Mutating an antibody Fv against a KTSC domain-containing protein

The target was a KTSC domain-containing protein from Pluralibacter, possibly just one domain of it: MEIYANKKGTSGVKAYEIEQDSITVYFKNSSVYLYNASHPGSAVVAEMQKLARRGEGLNDYINQHVKADCFVLKR

The starting Fv, with its heavy chain (HC) and light chain (LC) each numbered sequentially, was: VH: QVQLVQSGAEVKKPGSSVKVSCKASGDISKSYLISWVRQAPGQGLEWMGGILAIIDLINYAPKFQDTVTITADKSTNTVYMEMRSLRSEDTAVYYCASSVRRSYLSVGFDPWGQGTLVTVSS VL: QSALTQPASVSGSPGQSITISCTGTSSVIGFFRFLSWYQQHPGKAPKLMIFDANKRPSGVSNRFSGSKSGNTASLTISGLQVEDEADYYCSSLSSSESGWVFGGGTKLTVL

A model of the two together, with the target as the first chain:
């Protein structure tokens, strides 16, 4: 588990976990989502992983390009 | 290696509550998902909920969301499970268990506590 | 209907191989890469035998192996021993339950 750097200070993302074909995103509101090759797909997951490691742009990318195409681990 | 030690067996009346403790050796209760799993006599395992204290994440199985409260005391490395409005059907062994990784997306439970028998009878 | 279905019992003789199946509904199949297996002897806490579908924890015999294909995960025990007689459970995350679920368990008898 990695703490999201949140370089802009305004992101709702708290933490994340990266695996080969997936990313789990932990939000400040205590929701947890899994994004993988099935939902939303490997190319989108790779971009999410890049943004997560960079520490900015991940939440905006999710809201604009991914939306609800994921697995809900905790609402 | 980390160990989980639970509080002792309890006998309760219907309508009362019980609070079971799970003390971790070391820092496991902060960084690992600590789950509660119950097993009624002669029955299978049932996940009740868990806590990942480092990010203040608590989750409950829908069946238990209204009657169970899971908390952590980070200063004592202890996790608690409190169940309210007990019924005879809640007679079970209650286990705590740690995730194998520092993750909510647990890939297994290891180690397990020794279990706490809670008997609910009138 | 249970999200994970296991046979109620299986049996084998010492030295044989046996397989225990765990069949999932659509709510769990997407998480089978994280599926785990547990052994439970009477009166004891469960013991983790397999995690990540096919990984063994330290101290678990290589006679135990896990696999998955389609909607079914499998635990295979080779070189069956009398001490392997126990209850076995699979477990996975479930999207419909927003948490973990266990299969109903399989009693393994060694004859």
């Amino acid at each position: 588990m990695e703490i999201y750097a949140n370089k802009k200070g305004t992101s709702g993302v708290k933490a994340y976990e990266i695996e080969q074909d997936s990313i789990t995103v932990y939000f400040k509101n205590s929701s947890v989502y899994l994004y993988n090759a099935s939902h939303p797909g490997s190319a989108v997951v790779a971009e999410m992983q890049k943004l997560a490691r960079r520490g900015e742009g991940l939440n905006d990318y999710i809201n604009q390009h991914v939306k609800a195409d994921c697995f809900v681990l905790k609402r | 290696q980390v160990q989980l030690v639970q509080s002792g067996a309890e006998v309760k009346k219907p309508g009362s509550s019980v609070k079971v403790s799970c003390k971790a050796s070391g820092d496991i209760s902060k960084s690992y998902l600590i789950s509660w799993v119950r097993q009624a006599p002669g029955q299978g395992l049932e996940w009740m909920g868990g806590i990942l204290a480092i990010i203040d994440l608590i989750n409950y199985a829908p069946k238990f969301q209204d009657t169970v409260t899971i908390t952590a005391d980070k200063s004592t490395n202890t996790v608690y499970m409190e169940m309210r409005s007990l019924r005879s059907e809640d007679t079970a062994v209650y286990y705590c268990a740690s995730s194998v990784r520092r993750s909510y997306l647990s890939v297994g439970f290891d180690p397990w506590g020794q279990g706490t028998l809670v008997t609910v009878s009138s | 209907q249970s999200a994970l279905t296991q046979p109620a019992s299986v049996s084998g003789s010492p030295g044989q191989s046996i397989t225990i199946s765990c069949t999932g509904t659509s709510s769990v199949i997407g998480f089978f890469r994280f599926l785990s297996w547990y052994q439970q002897h009477p009166g004891k806490a469960p013991k983790l035998m397999i995690f990540d579908a096919n990984k063994r924890p330290s101290g678990v015999s290589n006679r135990f192996s896990g696999s998955k294909s389609g909607n079914t995960a499998s635990l295979t025990i080779s070189g069956l021993q009398v001490e392997d007689e126990a209850d076995y459970y699979c477990s996975s995350l479930s999207s419909s339950e927003s948490g973990w679920v266990f299969g109903g368990g399989t009693k393994l008898t060694v004859l």

Every structure and binding effect described here was a computed prediction, not a measurement.

Mutant 1. LC S98F replaced a small CDR-L3 serine that only grazed target Leu73. It was predicted to be tolerated, with no real gain, so the starting design remained the incumbent, the best design so far. The new ring rested against target Val72, but this extra nonpolar contact apparently counted for little alone.

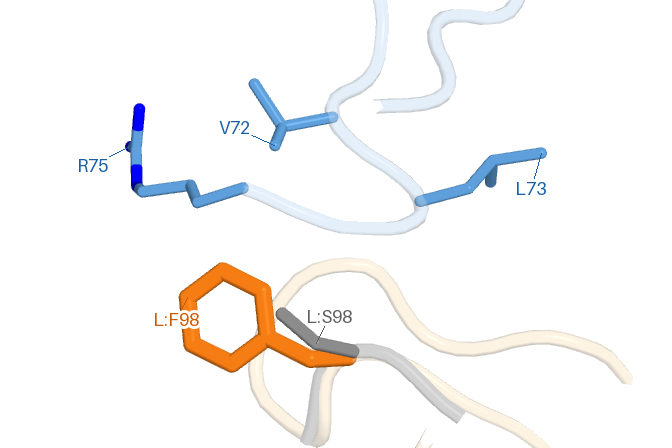
LC S98F near target Val72, Leu73 and Arg75, with the old side chain in gray, the new one in orange and target residues in blue. The close-ups each come from a single predicted structure, whose polar contacts are dashed; the discussion ignores those that don't recur across predictions.

Mutant 2. LC F34Y/S95Y/S98F altered three residues at the margin of contact: Phe34 brushed target Glu19 and Leu34, Ser95 target Val72, and Ser98 target Leu73. The combination was predicted to be advantageous and became the incumbent. LC Tyr34 lay against target Glu19 and hydrogen-bonded to it, LC Tyr95 met target Phe71 as LC Phe31 lost it, and LC Phe98 skimmed target Val72 and Leu73. A hydroxyl suits a carboxylate, and S98F alone had done little, so the tyrosines plausibly mattered, although neither was tested separately.

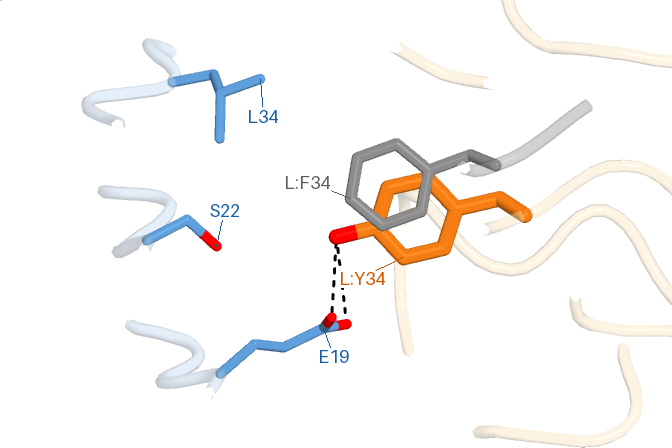
LC F34Y with target Glu19, Ser22 and Leu34.

Mutant 3. HC F109L shrank a CDR-H3 residue that had no consistent contact with the target. The prediction was that it would be tolerated, without benefit, and the incumbent stayed. Leu109 also kept clear of the target, while LC Phe98 picked up target Arg75. Either hydrophobic side chain seemed to serve here.

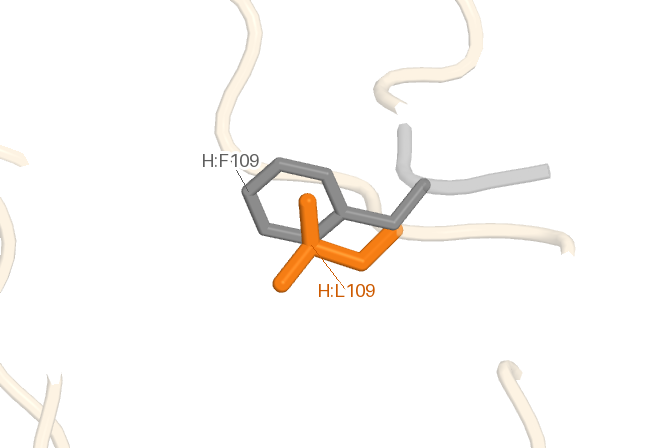
HC F109L, with no target residue close enough to draw.

Mutant 4. HC L57F enlarged a CDR-H2 residue lying against target Tyr26, Ser30, Val32 and Lys74. This single mutation was predicted to be advantageous and was carried forward. Phe57 kept all those partners except Ser30. Its broad, flat face probably fitted a patch made of an aromatic ring, a valine and a lysine's aliphatic stem. Other contacts shifted too: HC Ile55 gained target Ala15, HC Leu105 target Glu17, and LC Phe98 target Val32. Meanwhile HC Tyr104 lost its backbone hydrogen bond to target Tyr26, LC Phe31 loosened from target Leu73, and LC Tyr95 left target Phe71.

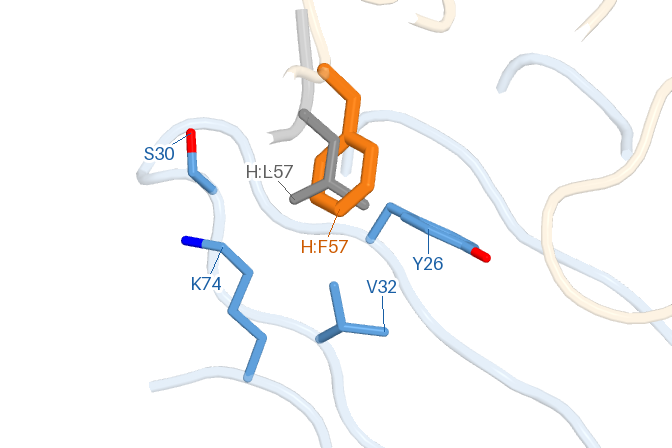
HC L57F with target Tyr26, Ser30, Val32 and Lys74.

Mutant 5. HC F57P was combined with LC R33K/F98Y. HC Phe57 had covered target Tyr26, Val32 and Lys74, LC Phe98 had touched target Val32, Leu73 and Lys74, and LC Arg33 had just reached target Glu19 and Ser22. The set was predicted to be severely damaging and was dropped. No reliable complex emerged, so new contacts could not be read. Proline, which removes the ring and constrains the backbone, was a natural suspect, but the LC mutations could have contributed.

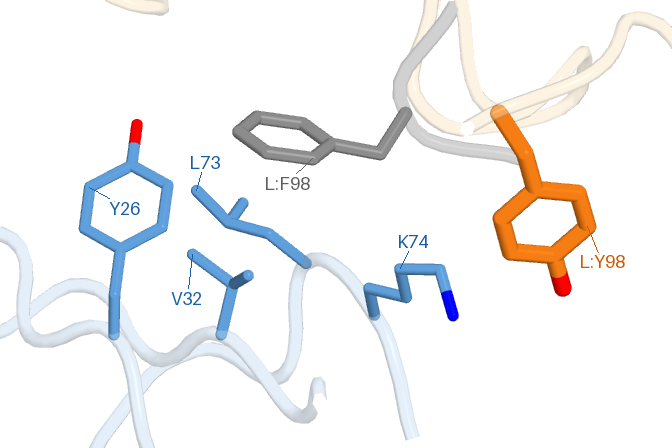
LC F98Y, overlaid on the incumbent's pose, with target Tyr26, Val32, Leu73 and Lys74.

Mutant 6. LC F31D/E97I exchanged Phe31, by now only brushing target Leu73, and Glu97, which had no lasting target contact. Predicted to be advantageous, the pair entered the incumbent. Neither Asp31 nor Ile97 engaged the target consistently, so the contacts did not explain the gain.

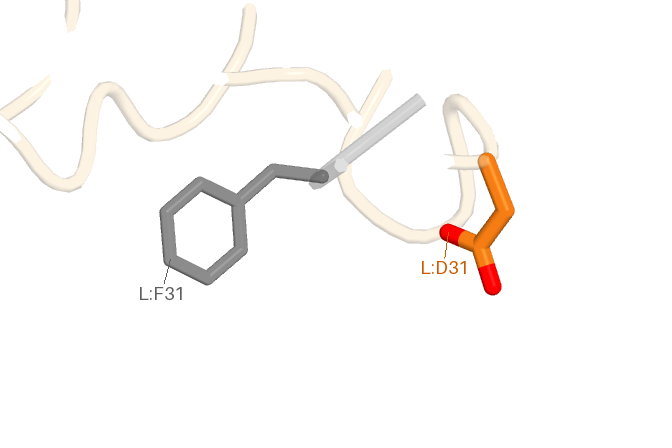
LC F31D, with the earlier binder overlaid on the new pose and no target residue near enough to show.

Mutant 7. HC L33A and LC W100I trimmed two hydrophobic residues, in CDR-H1 and CDR-L3, that had no regular contact with the target. Together they were predicted to be damaging, and the incumbent stood. The replacements did not reach the target either. Lost packing within the antibody might have unsettled the binding loops, though the contacts gave no evidence of it.

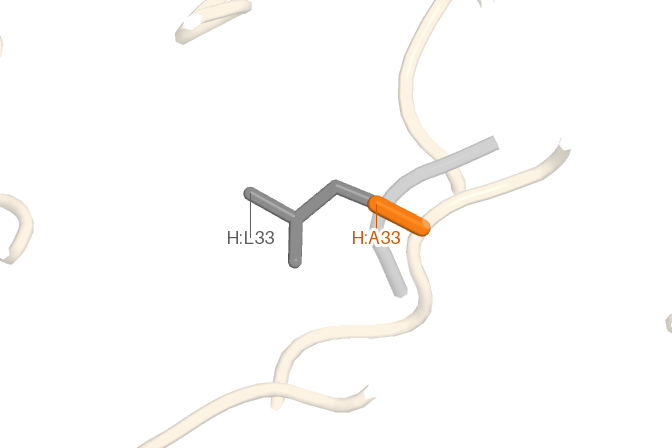
HC L33A, with no target residue within drawing range.

Mutant 8. HC L52P/I55L/S103G came with LC R33Y. HC Leu52 had touched target Met1, while HC Ile55 lay against target Met1, Lys14, Ala15 and Tyr26 and made a backbone hydrogen bond to Lys14. HC Ser103 had hydrogen-bonded to target Glu17, and LC Arg33 had formed a salt bridge with target Glu19. The result was predicted to be heavily damaging and was discarded. The model could not place this antibody with any certainty. Removing partners of both glutamates while reshaping CDR-H2 offered several possible causes, none separable from the rest.

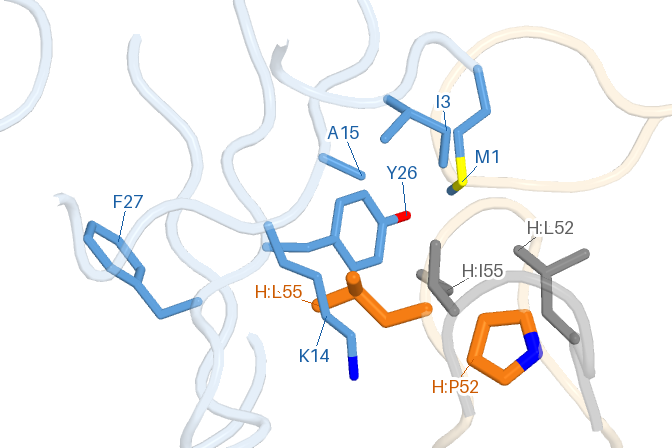
HC L52P/I55L, overlaid on the incumbent's pose, with target Met1, Ile3, Lys14, Ala15, Tyr26 and Phe27.

Mutant 9. HC L52Y/F57S was paired with LC Y34N/F98L. HC Leu52 had contacted target Met1, and LC Tyr34 had hydrogen-bonded to target Glu19. HC Phe57 and LC Phe98 had shared target Tyr26 and Val32, also reaching target Lys74 and Leu73 respectively. These mutations were predicted to be severely damaging and were not kept. With no trustworthy pose, the cause remained uncertain, but stripping both rings from the same nonpolar patch was a likely part of it.

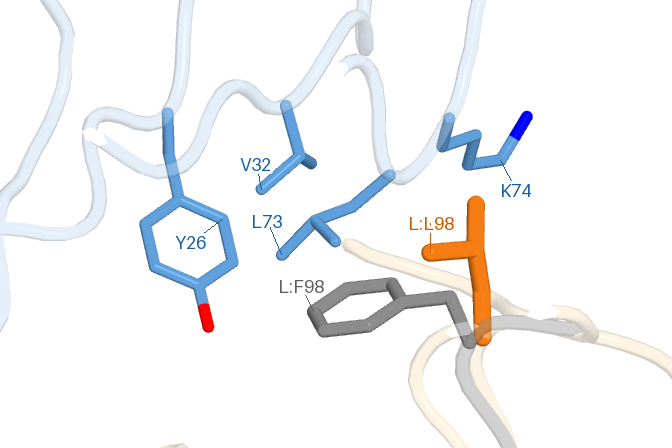
LC F98L, overlaid on the incumbent's pose, with target Tyr26, Val32, Leu73 and Lys74.

Mutant 10. HC R102Q/S103L and LC R33S changed three polar residues. HC Arg102 had a backbone-to-backbone hydrogen bond with target Met1, HC Ser103 a hydrogen bond to target Glu17, and LC Arg33 the salt bridge to target Glu19. The mutant was predicted to be strongly damaging, leaving the incumbent in place. Gln102 kept the backbone bond, but Leu103 merely leaned on Glu17, and Ser33 fell out of contact. HC Asn59 also lost target Lys74, and HC Leu105 lost target Glu17. Depriving the two carboxylates of polar partners probably explained much of the decline.

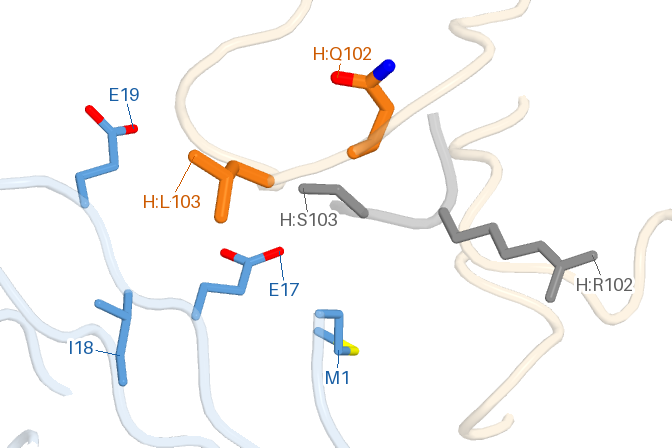
HC R102Q/S103L with target Met1, Glu17, Ile18 and Glu19.

Mutant 11. HC L52V shortened the CDR-H2 side chain resting on target Met1. It was predicted to be tolerated, making little difference, and was not adopted. Val52 only grazed Met1, and HC Ile55 lost its contact with target Tyr26. Close packing between position 52 and the target's N-terminus therefore seemed dispensable.

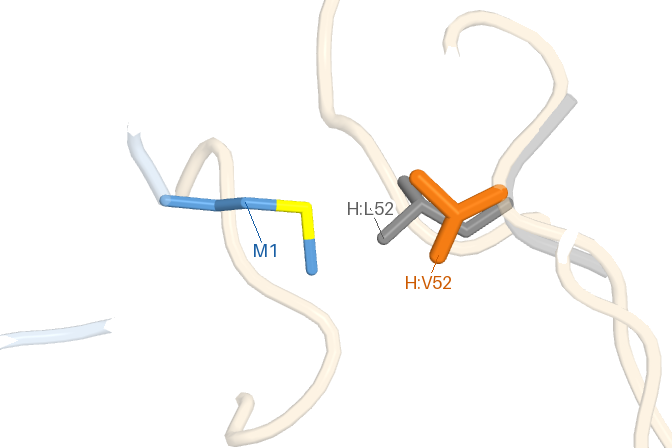
HC L52V beside target Met1.

Mutant 12. HC L52V/F109L was joined to LC I29T/W100I. Of the old residues, only HC Leu52 had a persistent target contact, with Met1. This combination was predicted to be advantageous and took over as the incumbent. Val52 again skimmed Met1 and the others stayed off the target, leaving the improvement unexplained by contacts. Both HC mutations had been neutral alone, which pointed to the LC pair or a joint effect. The presence of W100I here also cast suspicion on HC L33A in mutant 7, although the backgrounds differed.

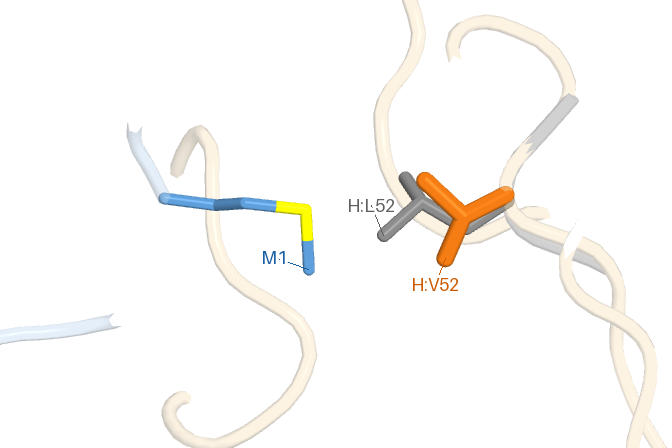
HC L52V in this combination, next to target Met1.

Mutant 13. LC S94D put a negative charge at a CDR-L3 position with no sustained target contact. The change was predicted to be tolerated but no better, so the incumbent held. Asp94 found no target partner either, which probably explained the indifference.

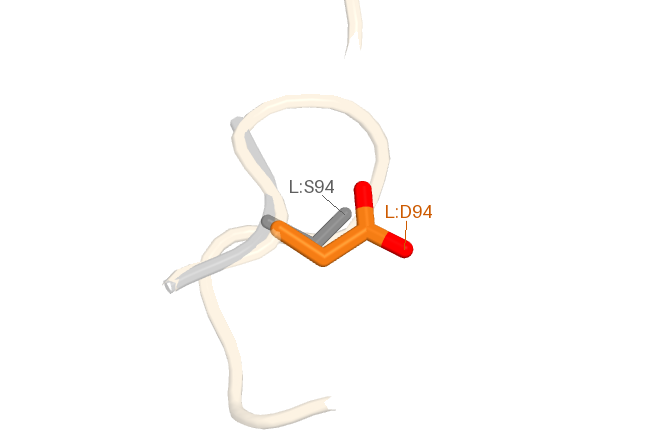
LC S94D, with no target residue close enough to appear.

Mutant 14. HC F57S accompanied LC Y34R/Y95D. HC Phe57 had lain against target Tyr26, Val32 and Lys74, LC Tyr34 had hydrogen-bonded to target Glu19, and LC Tyr95 had lightly touched target Leu34 and Leu73. Replacing these aromatics was predicted to be severely damaging, and the mutant was set aside. No dependable binding mode was found. Arginine can pair with glutamate, but it did not rescue this set. As in mutants 5 and 9, Phe57 had been lost, a suggestive pattern, though always alongside other mutations.

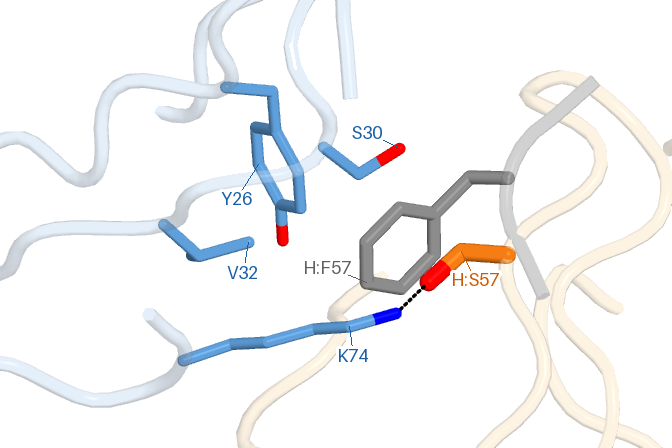
HC F57S with target Tyr26, Ser30, Val32 and Lys74.

Mutant 15. HC Y104F removed the hydroxyl from a CDR-H3 residue whose backbone hydrogen-bonded to target Glu17. It was predicted to be tolerated, roughly matching the incumbent, which was retained. Phe104 preserved the bond, and HC Leu105 gained contact with target Glu19. Since the bond came from the main chain, the hydroxyl was apparently unnecessary.

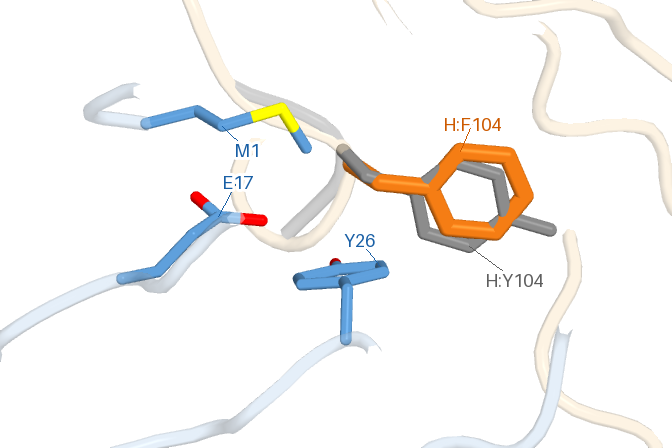
HC Y104F with target Met1, Glu17 and Tyr26.

Mutant 16. LC L35S swapped a CDR-L1 leucine that did not engage the target for a small polar residue. The swap was predicted to be tolerated, with no advantage, and was left out. Ser35 made no stable target contact either, suggesting that this side chain contributed little to recognition.

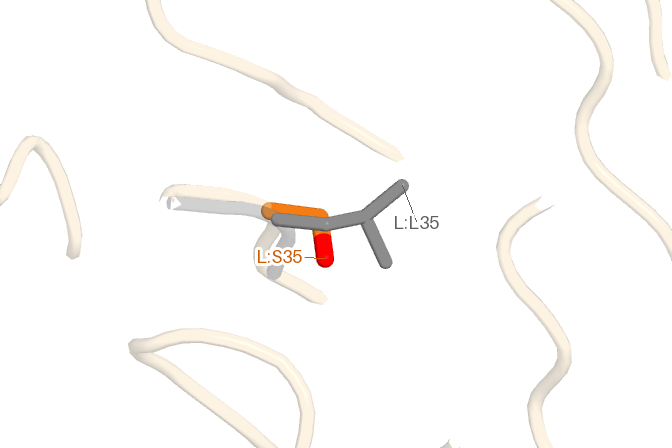
LC L35S, with no target residue near enough to draw.

Mutant 17. HC R102S removed a long, charged side chain from the residue whose backbone bonded to that of target Met1. This was predicted to be tolerated, with essentially no change, and the incumbent remained. Ser102 kept the hydrogen bond, as glutamine had in mutant 10, so the backbone's position seemed to matter more than the side chain.

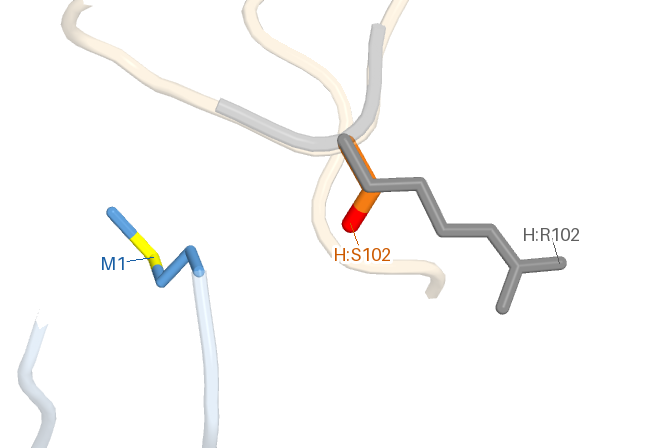
HC R102S beside target Met1.

The best design overall was mutant 12, carrying HC L52V/L57F/F109L and LC I29T/F31D/F34Y/S95Y/E97I/S98F/W100I. It was predicted to be far better than the start, with a confidently modelled interface.

Its sequence was: VH: QVQLVQSGAEVKKPGSSVKVSCKASGDISKSYLISWVRQAPGQGLEWMGGIVAIIDFINYAPKFQDTVTITADKSTNTVYMEMRSLRSEDTAVYYCASSVRRSYLSVGLDPWGQGTLVTVSS VL: QSALTQPASVSGSPGQSITISCTGTSSVTGDFRYLSWYQQHPGKAPKLMIFDANKRPSGVSNRFSGSKSGNTASLTISGLQVEDEADYYCSSLSYSIFGIVFGGGTKLTVL

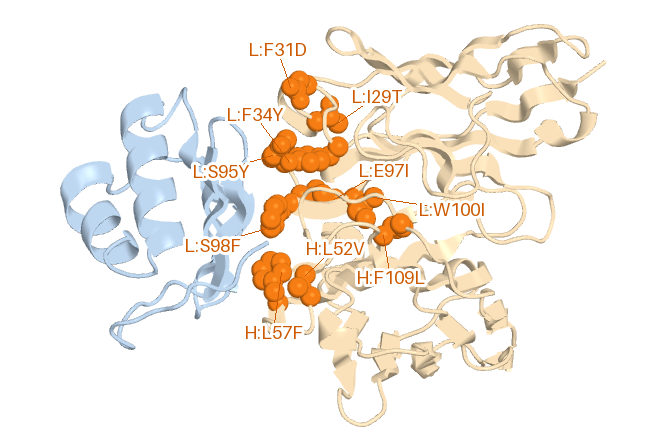
The whole final complex, with the target in pale blue, the binder in pale orange and side chains that differ from the start as orange spheres.

The predictions favored a binder that covered the target's nonpolar strand surface and gave its glutamates polar partners. Target Tyr26, Val32, Leu73 and Lys74 were covered by aromatic rings at HC 57 and LC 98, with HC Asn59 also against Lys74. Phenylalanine at HC 57 was the only mutation predicted to help by itself. Target Glu19 was served by a positive charge at LC Arg33 and a hydroxyl at LC Tyr34, and target Glu17 by the small hydrogen-bonding HC Ser103, the backbone of HC 104 and contact from HC Leu105. Hydrophobic HC Ile54 met target Ile3, while HC Ile55 lay against target Met1, Lys14, Ala15 and Tyr26.

There was room to vary HC 102 and 104, which bonded through their backbones, as well as LC 35 and 94, and HC 52 and 109 accepted smaller hydrophobic residues. The predictions argued against serine or proline at HC 57, proline in CDR-H2 more generally, removing the glutamates' partners and possibly alanine at HC 33, though each warning came from mutations made in combination.